# Shaping a minibinder against an AsnC/Lrp ligand-binding domain protein

The starting design was a 73-residue helical minibinder that lay with its second helix across the target, a transcription regulator AsnC/Lrp ligand binding domain-containing protein from Psychrobacter sp. KH172YL61.

Target sequence: MIKQYTALLNQEALGFGLTIIANIEVESEKIHELDATRQDFENCPFVQQCYYVTGEWDFVLIFAVKSMDQYNDLTRELFFQNPNIKRFKTLVTMSKAKIGVGLAL

Starting binder: SPYLSDKEIEKIKKRIENALIEYGVDDPEEIRYMFLSRVFEYVFSNKDTEQLDDYMEKNLPEFIEEYLKRKNQ

The predicted pose of the binder on its target:
Amino acid sequence: MIKQYTALLNQEALGFGLTIIANIEVESEKIHELDATRQDFENCPFVQQCYYVTGEWDFVLIFAVKSMDQYNDLTRELFFQNPNIKRFKTLVTMSKAKIGVGLAL
Amino acid sequence: SPYLSDKEIEKIKKRIENALIEYGVDDPEEIRYMFLSRVFEYVFSNKDTEQLDDYMEKNLPEFIEEYLKRKNQ
């Protein structure tokens, strides 16, 4: 049994069935300010994944939460309180068509 | 929040709830919070609440209609 597959099943059994995607634009990409912002996201236990991306957004966060109310409280803590966040966009998943961690080798 | 007090947030939640009831949504709890996240996005982006009433007047009905349409898919 692959451990990542087991971890995904445990998440839903623990009531963390809501996945939310947050797109983030920062005010400053200066190295120390960017690193501080990234670290804030990495230190949040409800941020399951954090990607630094190309395009109009700077980060894409994947939240695993129990409810939208929990997510909204997290946005007040992570985004409203962080002066390096310029804007964010929330995408609430309606279904999970495919969730994979394997490689097509 | 520097832009919305807890009292203002509760008023916004109540306004959303009332609109959902008017549209006949039976269990509005998660849907109410989904639109609240859009209010937070809007307020954060504008750095004030000056036009929040206009934003909600336009966008809340459209959000509810879209939600009801997608629920039946």

Early in helix 2, binder E30, Y33 and M34 gathered around target M68. Further along, binder F40 and F44 met the helical surface around target F80, while binder E41 reached the strand carrying target T90. At the edges, binder Y3 touched target F80, binder D6 formed a salt bridge with target R76, and binder R70 rested on target M94.

All structures and effects described here are a model's predictions, plausible but untested by experiment.

## 1. Y33R/F40M

Binder Y33 lay against target M68 and D69 and made a backbone hydrogen bond to N72, while binder F40 touched target N72, R76 and F80. The binder with Y33R/F40M was predicted to bind less avidly than its parent, the best design so far. It had no reliable placement, and the two mutations' effects could not be separated.

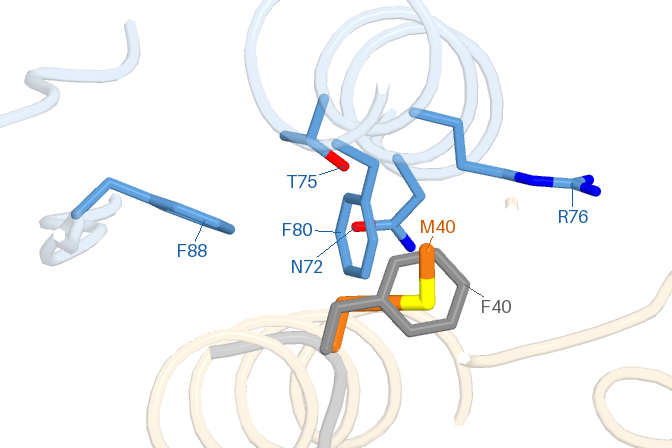
F40M near target N72, R76 and F80, with the old side chain gray, the new one orange and target residues blue. Only one of the repeated predictions is pictured each time, with dashes for its possible hydrogen bonds; the discussion ignores those that don't recur across predictions.

## 2. L36R

Binder L36, in helix 2, only grazed target N72. With arginine there, the modelled hold on the target was looser. No dependable complex emerged, so a poor fit for a long, charged side chain was only a possible explanation.

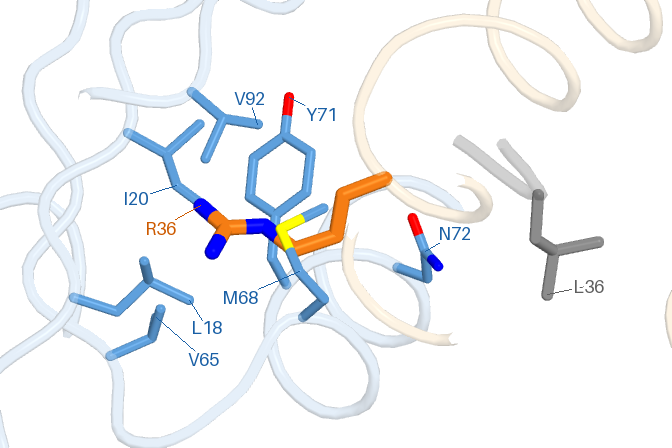
L36R overlaid on the parent's pose, near target M68, Y71 and N72.

## 3. Y33L/K47M

This variant replaced binder Y33, over target M68 and D69, and binder K47, a loop residue that brushed target I85 and K86. Together the mutations lowered predicted affinity. The binder's position was uncertain, leaving no contacts to show which change mattered.

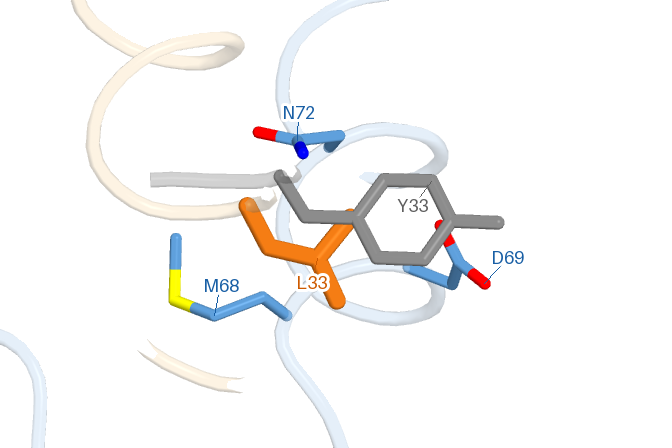
Y33L beside target M68, D69 and N72.

## 4. K47L

Here binder K47, at the fringe of target I85 and K86, was changed alone. Introducing K47L was expected to lower binding. The variant could not be placed with confidence, but this loop position may prefer a charged side chain to a hydrophobic one.

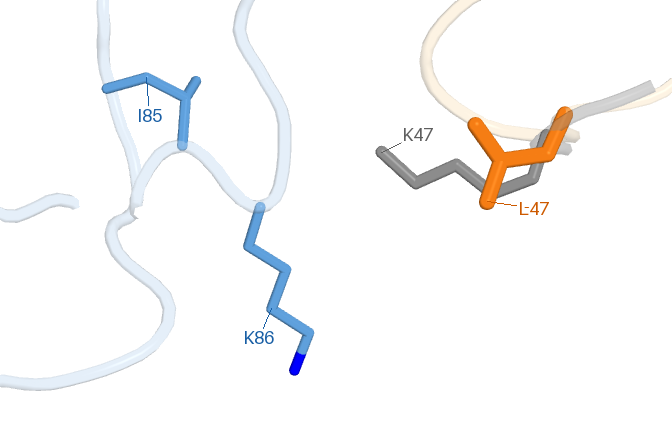
K47L beside target I85 and K86.

## 5. F44L/K47V

Binder F44 sat between target helix residues F79 and F80 and the stretch from I85 to F88, whose edge binder K47 skimmed. Computed engagement of the target by the F44L/K47V variant waned, and its pose was unresolved. Since replacing K47 alone had already hurt, the loss could not be assigned to F44L.

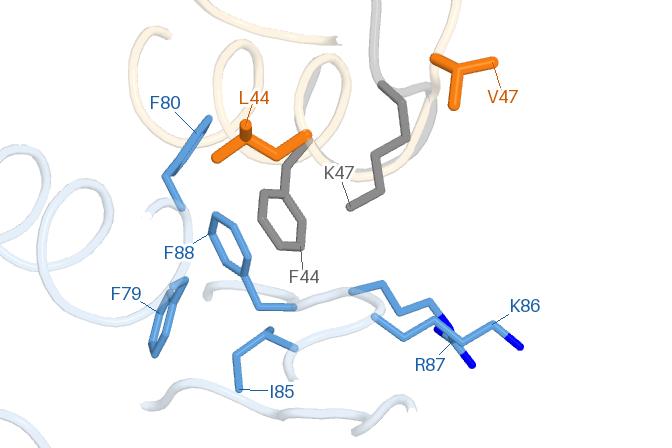
F44L/K47V overlaid on the parent's pose, near target F79, F80 and I85 to F88.

## 6. D48S

Binder D48, in a loop, had no lasting contact with the target. The binder with D48S was predicted to bind about as avidly as the parent, which was retained. Serine found no steady partner either, suggesting that the position lay outside the interface.

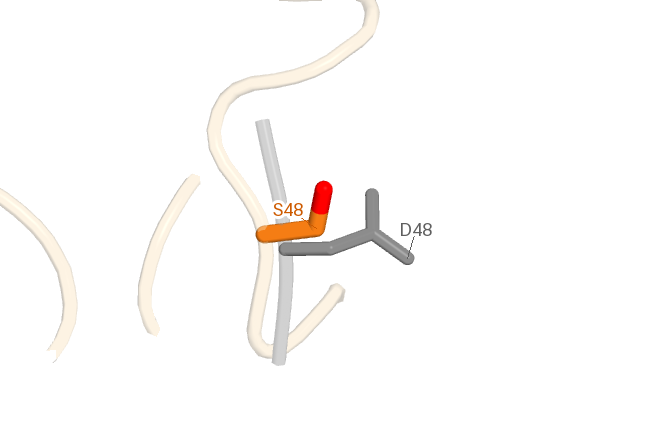
D48S, with no target residue near enough to be drawn.

## 7. S1M

Binder S1 lightly touched target R76 and F80. With methionine there, the modelled hold was neither noticeably tighter nor looser, and the starting design remained the parent. The new side chain leaned on target F80, but a contact from a presumably mobile chain end may be worth little.

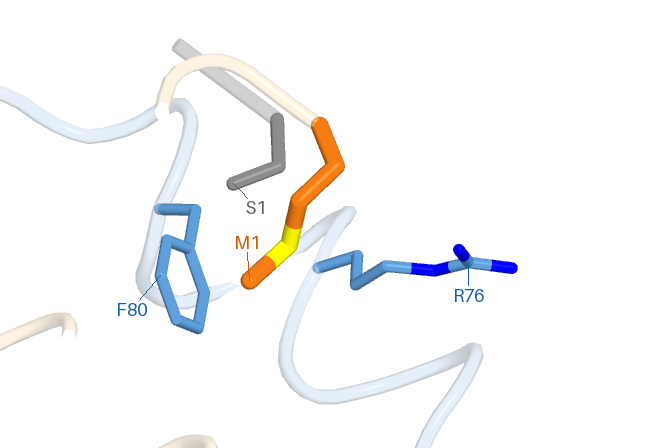
S1M beside target R76 and F80.

## 8. Y33G

This mutation removed the binder's Y33 ring from its place against target M68 and D69. It raised predicted affinity greatly, and the variant became the parent.

Glycine kept the backbone hydrogen bond to target N72. Elsewhere, binder R32 gained a salt bridge with target D69, binder L36 settled against target N72, and binder I9 met target R76. The tyrosine had probably propped the helix away from the target. Glycine usually costs a helix some stability, but a closer approach could outweigh that cost.

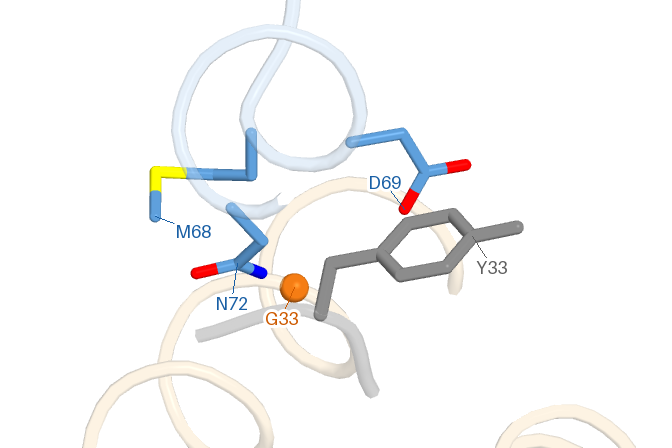
Y33G beside target M68, D69 and N72.

## 9. K47R

In the new parent, binder K47 had no persistent target contact. Introducing K47R left predicted binding about the same, and it was not kept. Arginine formed a salt bridge with target E27 and hydrogen bonds to the backbone of target I85 and K86. Such polar contacts may only repay the cost of shedding water and ordering a flexible side chain. Binder Y67 also lost its contact with target M94.

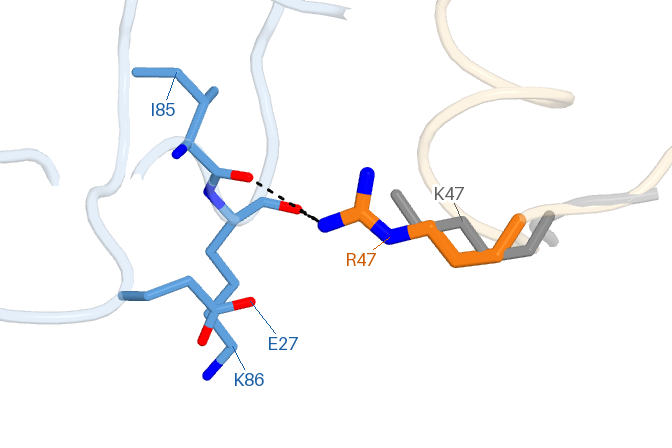
K47R beside target E27, I85 and K86.

## 10. L36Y

Binder L36 now rested against target N72. Computed engagement by the L36Y variant fell sharply. Tyrosine still touched N72, so the contacts did not explain the loss. Together with L36R, the result suggested that this position tolerates larger, more polar side chains poorly.

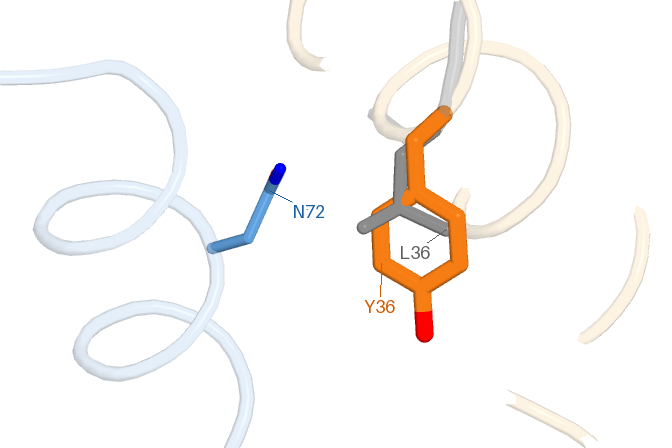
L36Y beside target N72.

## 11. E41L

Binder E41 lay along target F88, K89 and T90, forming a salt bridge with K89 and hydrogen bonds to the backbone and side chain of T90. The binder with E41L was predicted to bind far less avidly than the parent.

Leucine retained only the contact with target F88. Binder M34, F44 and Y67 also lost touch with target V92, F79 and M94, respectively. The carboxylate probably anchored the helix to the target strand, a job that a hydrocarbon side chain could not take over.

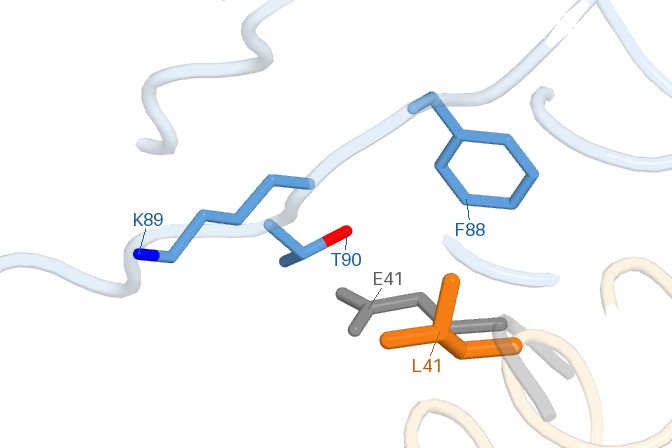
E41L beside target F88, K89 and T90.

## 12. F40D

The ring of binder F40 covered target N72, R76 and F80. With aspartate in its place, the modelled hold was much looser, and no trustworthy pose remained. Despite the nearby positive charge of target R76, this site probably needed a broad nonpolar surface that a short acid could not supply.

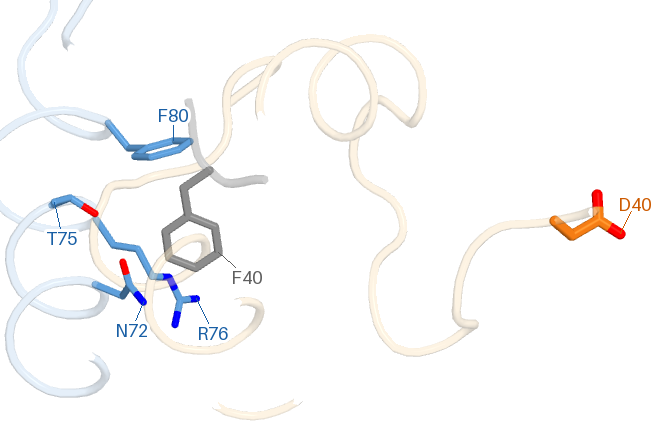
F40D overlaid on the parent's pose, near target N72, T75, R76 and F80.

## 13. G33I/V43W

Binder G33 made its backbone hydrogen bond to target N72, while binder V43, also in helix 2, had no steady target partner. G33I/V43W lowered predicted affinity greatly and left the placement uncertain. Renewed bulk at position 33 was a plausible cause, although the tryptophan could also have been responsible.

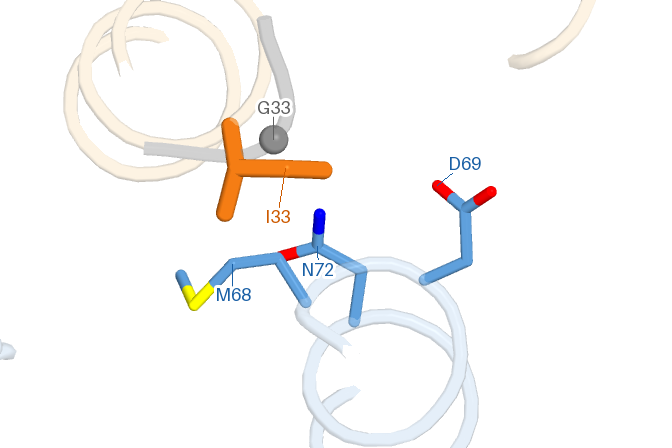
G33I beside target M68, D69 and N72.

## 14. E30M

In this parent, binder E30 made only glancing contact with target L18 and M68. Introducing E30M was expected to lower binding steeply. Methionine might seem suited to those hydrophobic neighbours, and without a reliable pose the loss went unexplained.

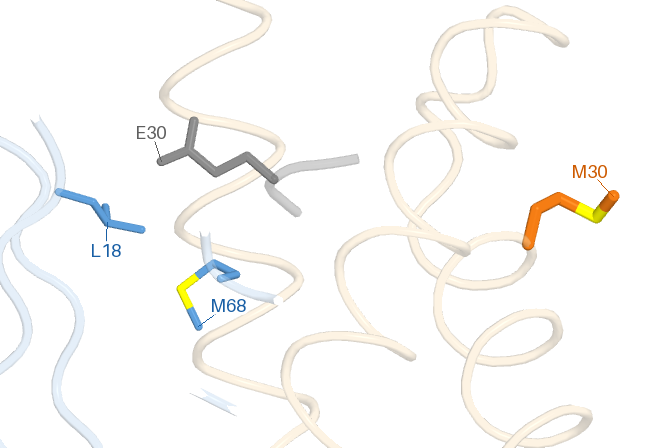
E30M overlaid on the parent's pose, near target L18 and M68.

## 15. R70H

Binder R70, in helix 3, lay against target M94. Computed engagement by the R70H variant persisted essentially unchanged, and the parent stayed. Histidine made no lasting contact, and binder Y67 also let go of target M94, suggesting that this edge contributed little.

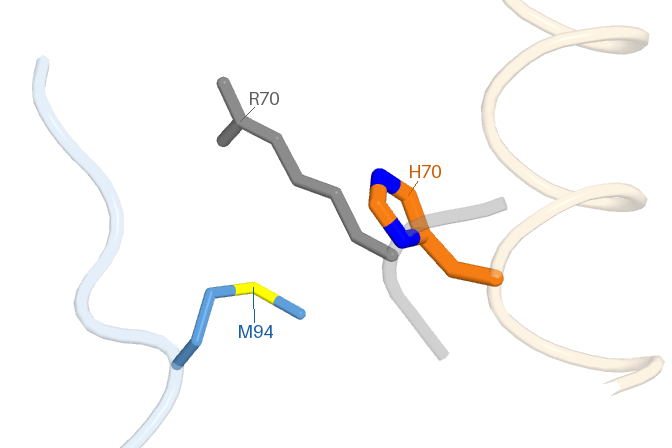
R70H beside target M94.

## 16. S37A

Binder S37, in helix 2, sat against target T90. The binder with S37A was predicted to bind more avidly than the parent, and the mutation was carried forward with Y33G. Alanine touched the same residue, so no new contact explained the gain. It may have stabilized the helix, or spared the interface the cost of burying a hydroxyl group.

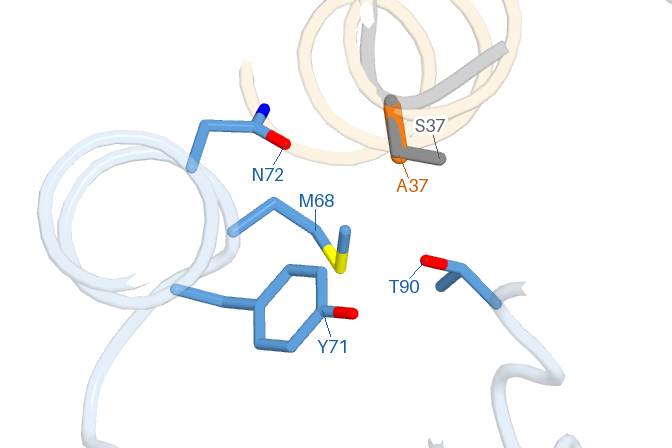
S37A beside target M68, Y71, N72 and T90.

## 17. E30L/F44L

Binder E30 now pressed against target L18 and M68, while binder F44 contacted target F79, F80 and I85 to F88. With leucine at both positions, the modelled hold was tighter, and this variant became the parent.

Binder L30 kept target M68 but not L18, and binder L44 kept the ring's partners except target R87. Binder K47 gained a salt bridge with target E27. Leucine plausibly suited both largely hydrophobic patches, but neither mutation was tested alone. Given the earlier losses with E30M and F44L/K47V, the benefit may have depended on the surrounding sequence.

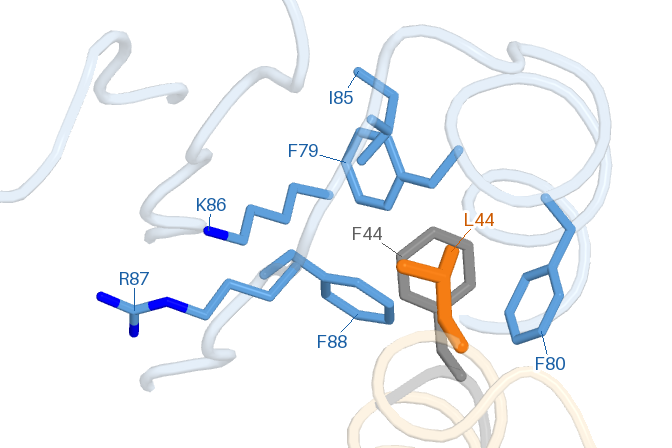
F44L beside target F79, F80 and I85 to F88.

## 18. P2D

Binder P2, in the opening loop, rested on target F80. P2D kept predicted affinity about unchanged and was not adopted. Aspartate formed a salt bridge with target R76, but binder E29 came close to the like-charged target D69. Binder L44 and Y67 also lost contact with target K86 and M94, respectively, so gains and losses may have cancelled.

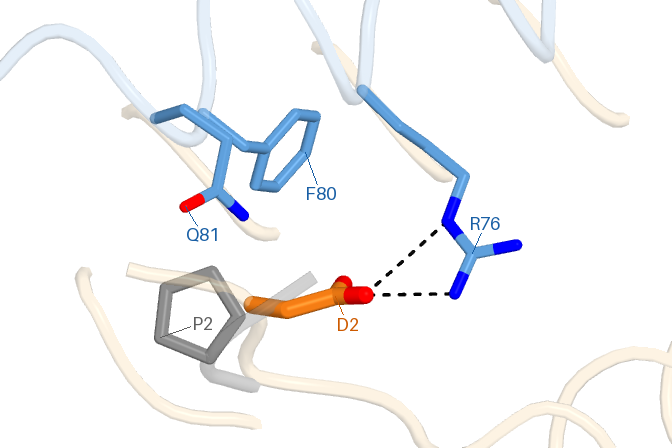
P2D beside target R76, F80 and Q81.

## What the target wants from a binder

The best design carried E30L/Y33G/S37A/F44L. It had a confidently modelled interface and was predicted to bind far better than the starting design.

Final binder: SPYLSDKEIEKIKKRIENALIEYGVDDPELIRGMFLARVFEYVLSNKDTEQLDDYMEKNLPEFIEEYLKRKNQ

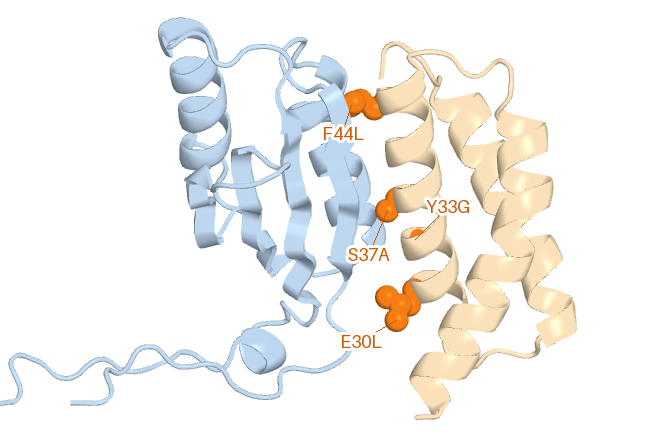
The final complex, with the target pale blue, the binder pale orange and the side chains that differ from the start as orange spheres.

The predictions favored an interface carried by binder helix 2, with small residues facing the target at positions 33 and 37: glycine by target N72 and alanine by target T90. They also favored phenylalanine at binder position 40, against target N72, R76 and F80, and glutamate at 41, bonded to target K89 and T90. Leucines at binder positions 30 and 44 were favored as a pair, meeting target M68 and the patch around target F79 and F88. Binder L36 supported this core, and binder D6, R32 and K47 formed salt bridges with target R76, D69 and E27, respectively.

The predictions argued against bulk at binder position 33, arginine or tyrosine at 36, aspartate at 40, and leucine at 41 or 47. Methionine at 30 was also disfavored in the parent where it was tried. Extra contacts from the binder's loops and amino terminus brought no clear benefit, whereas the largest predicted gain came from removing a side chain.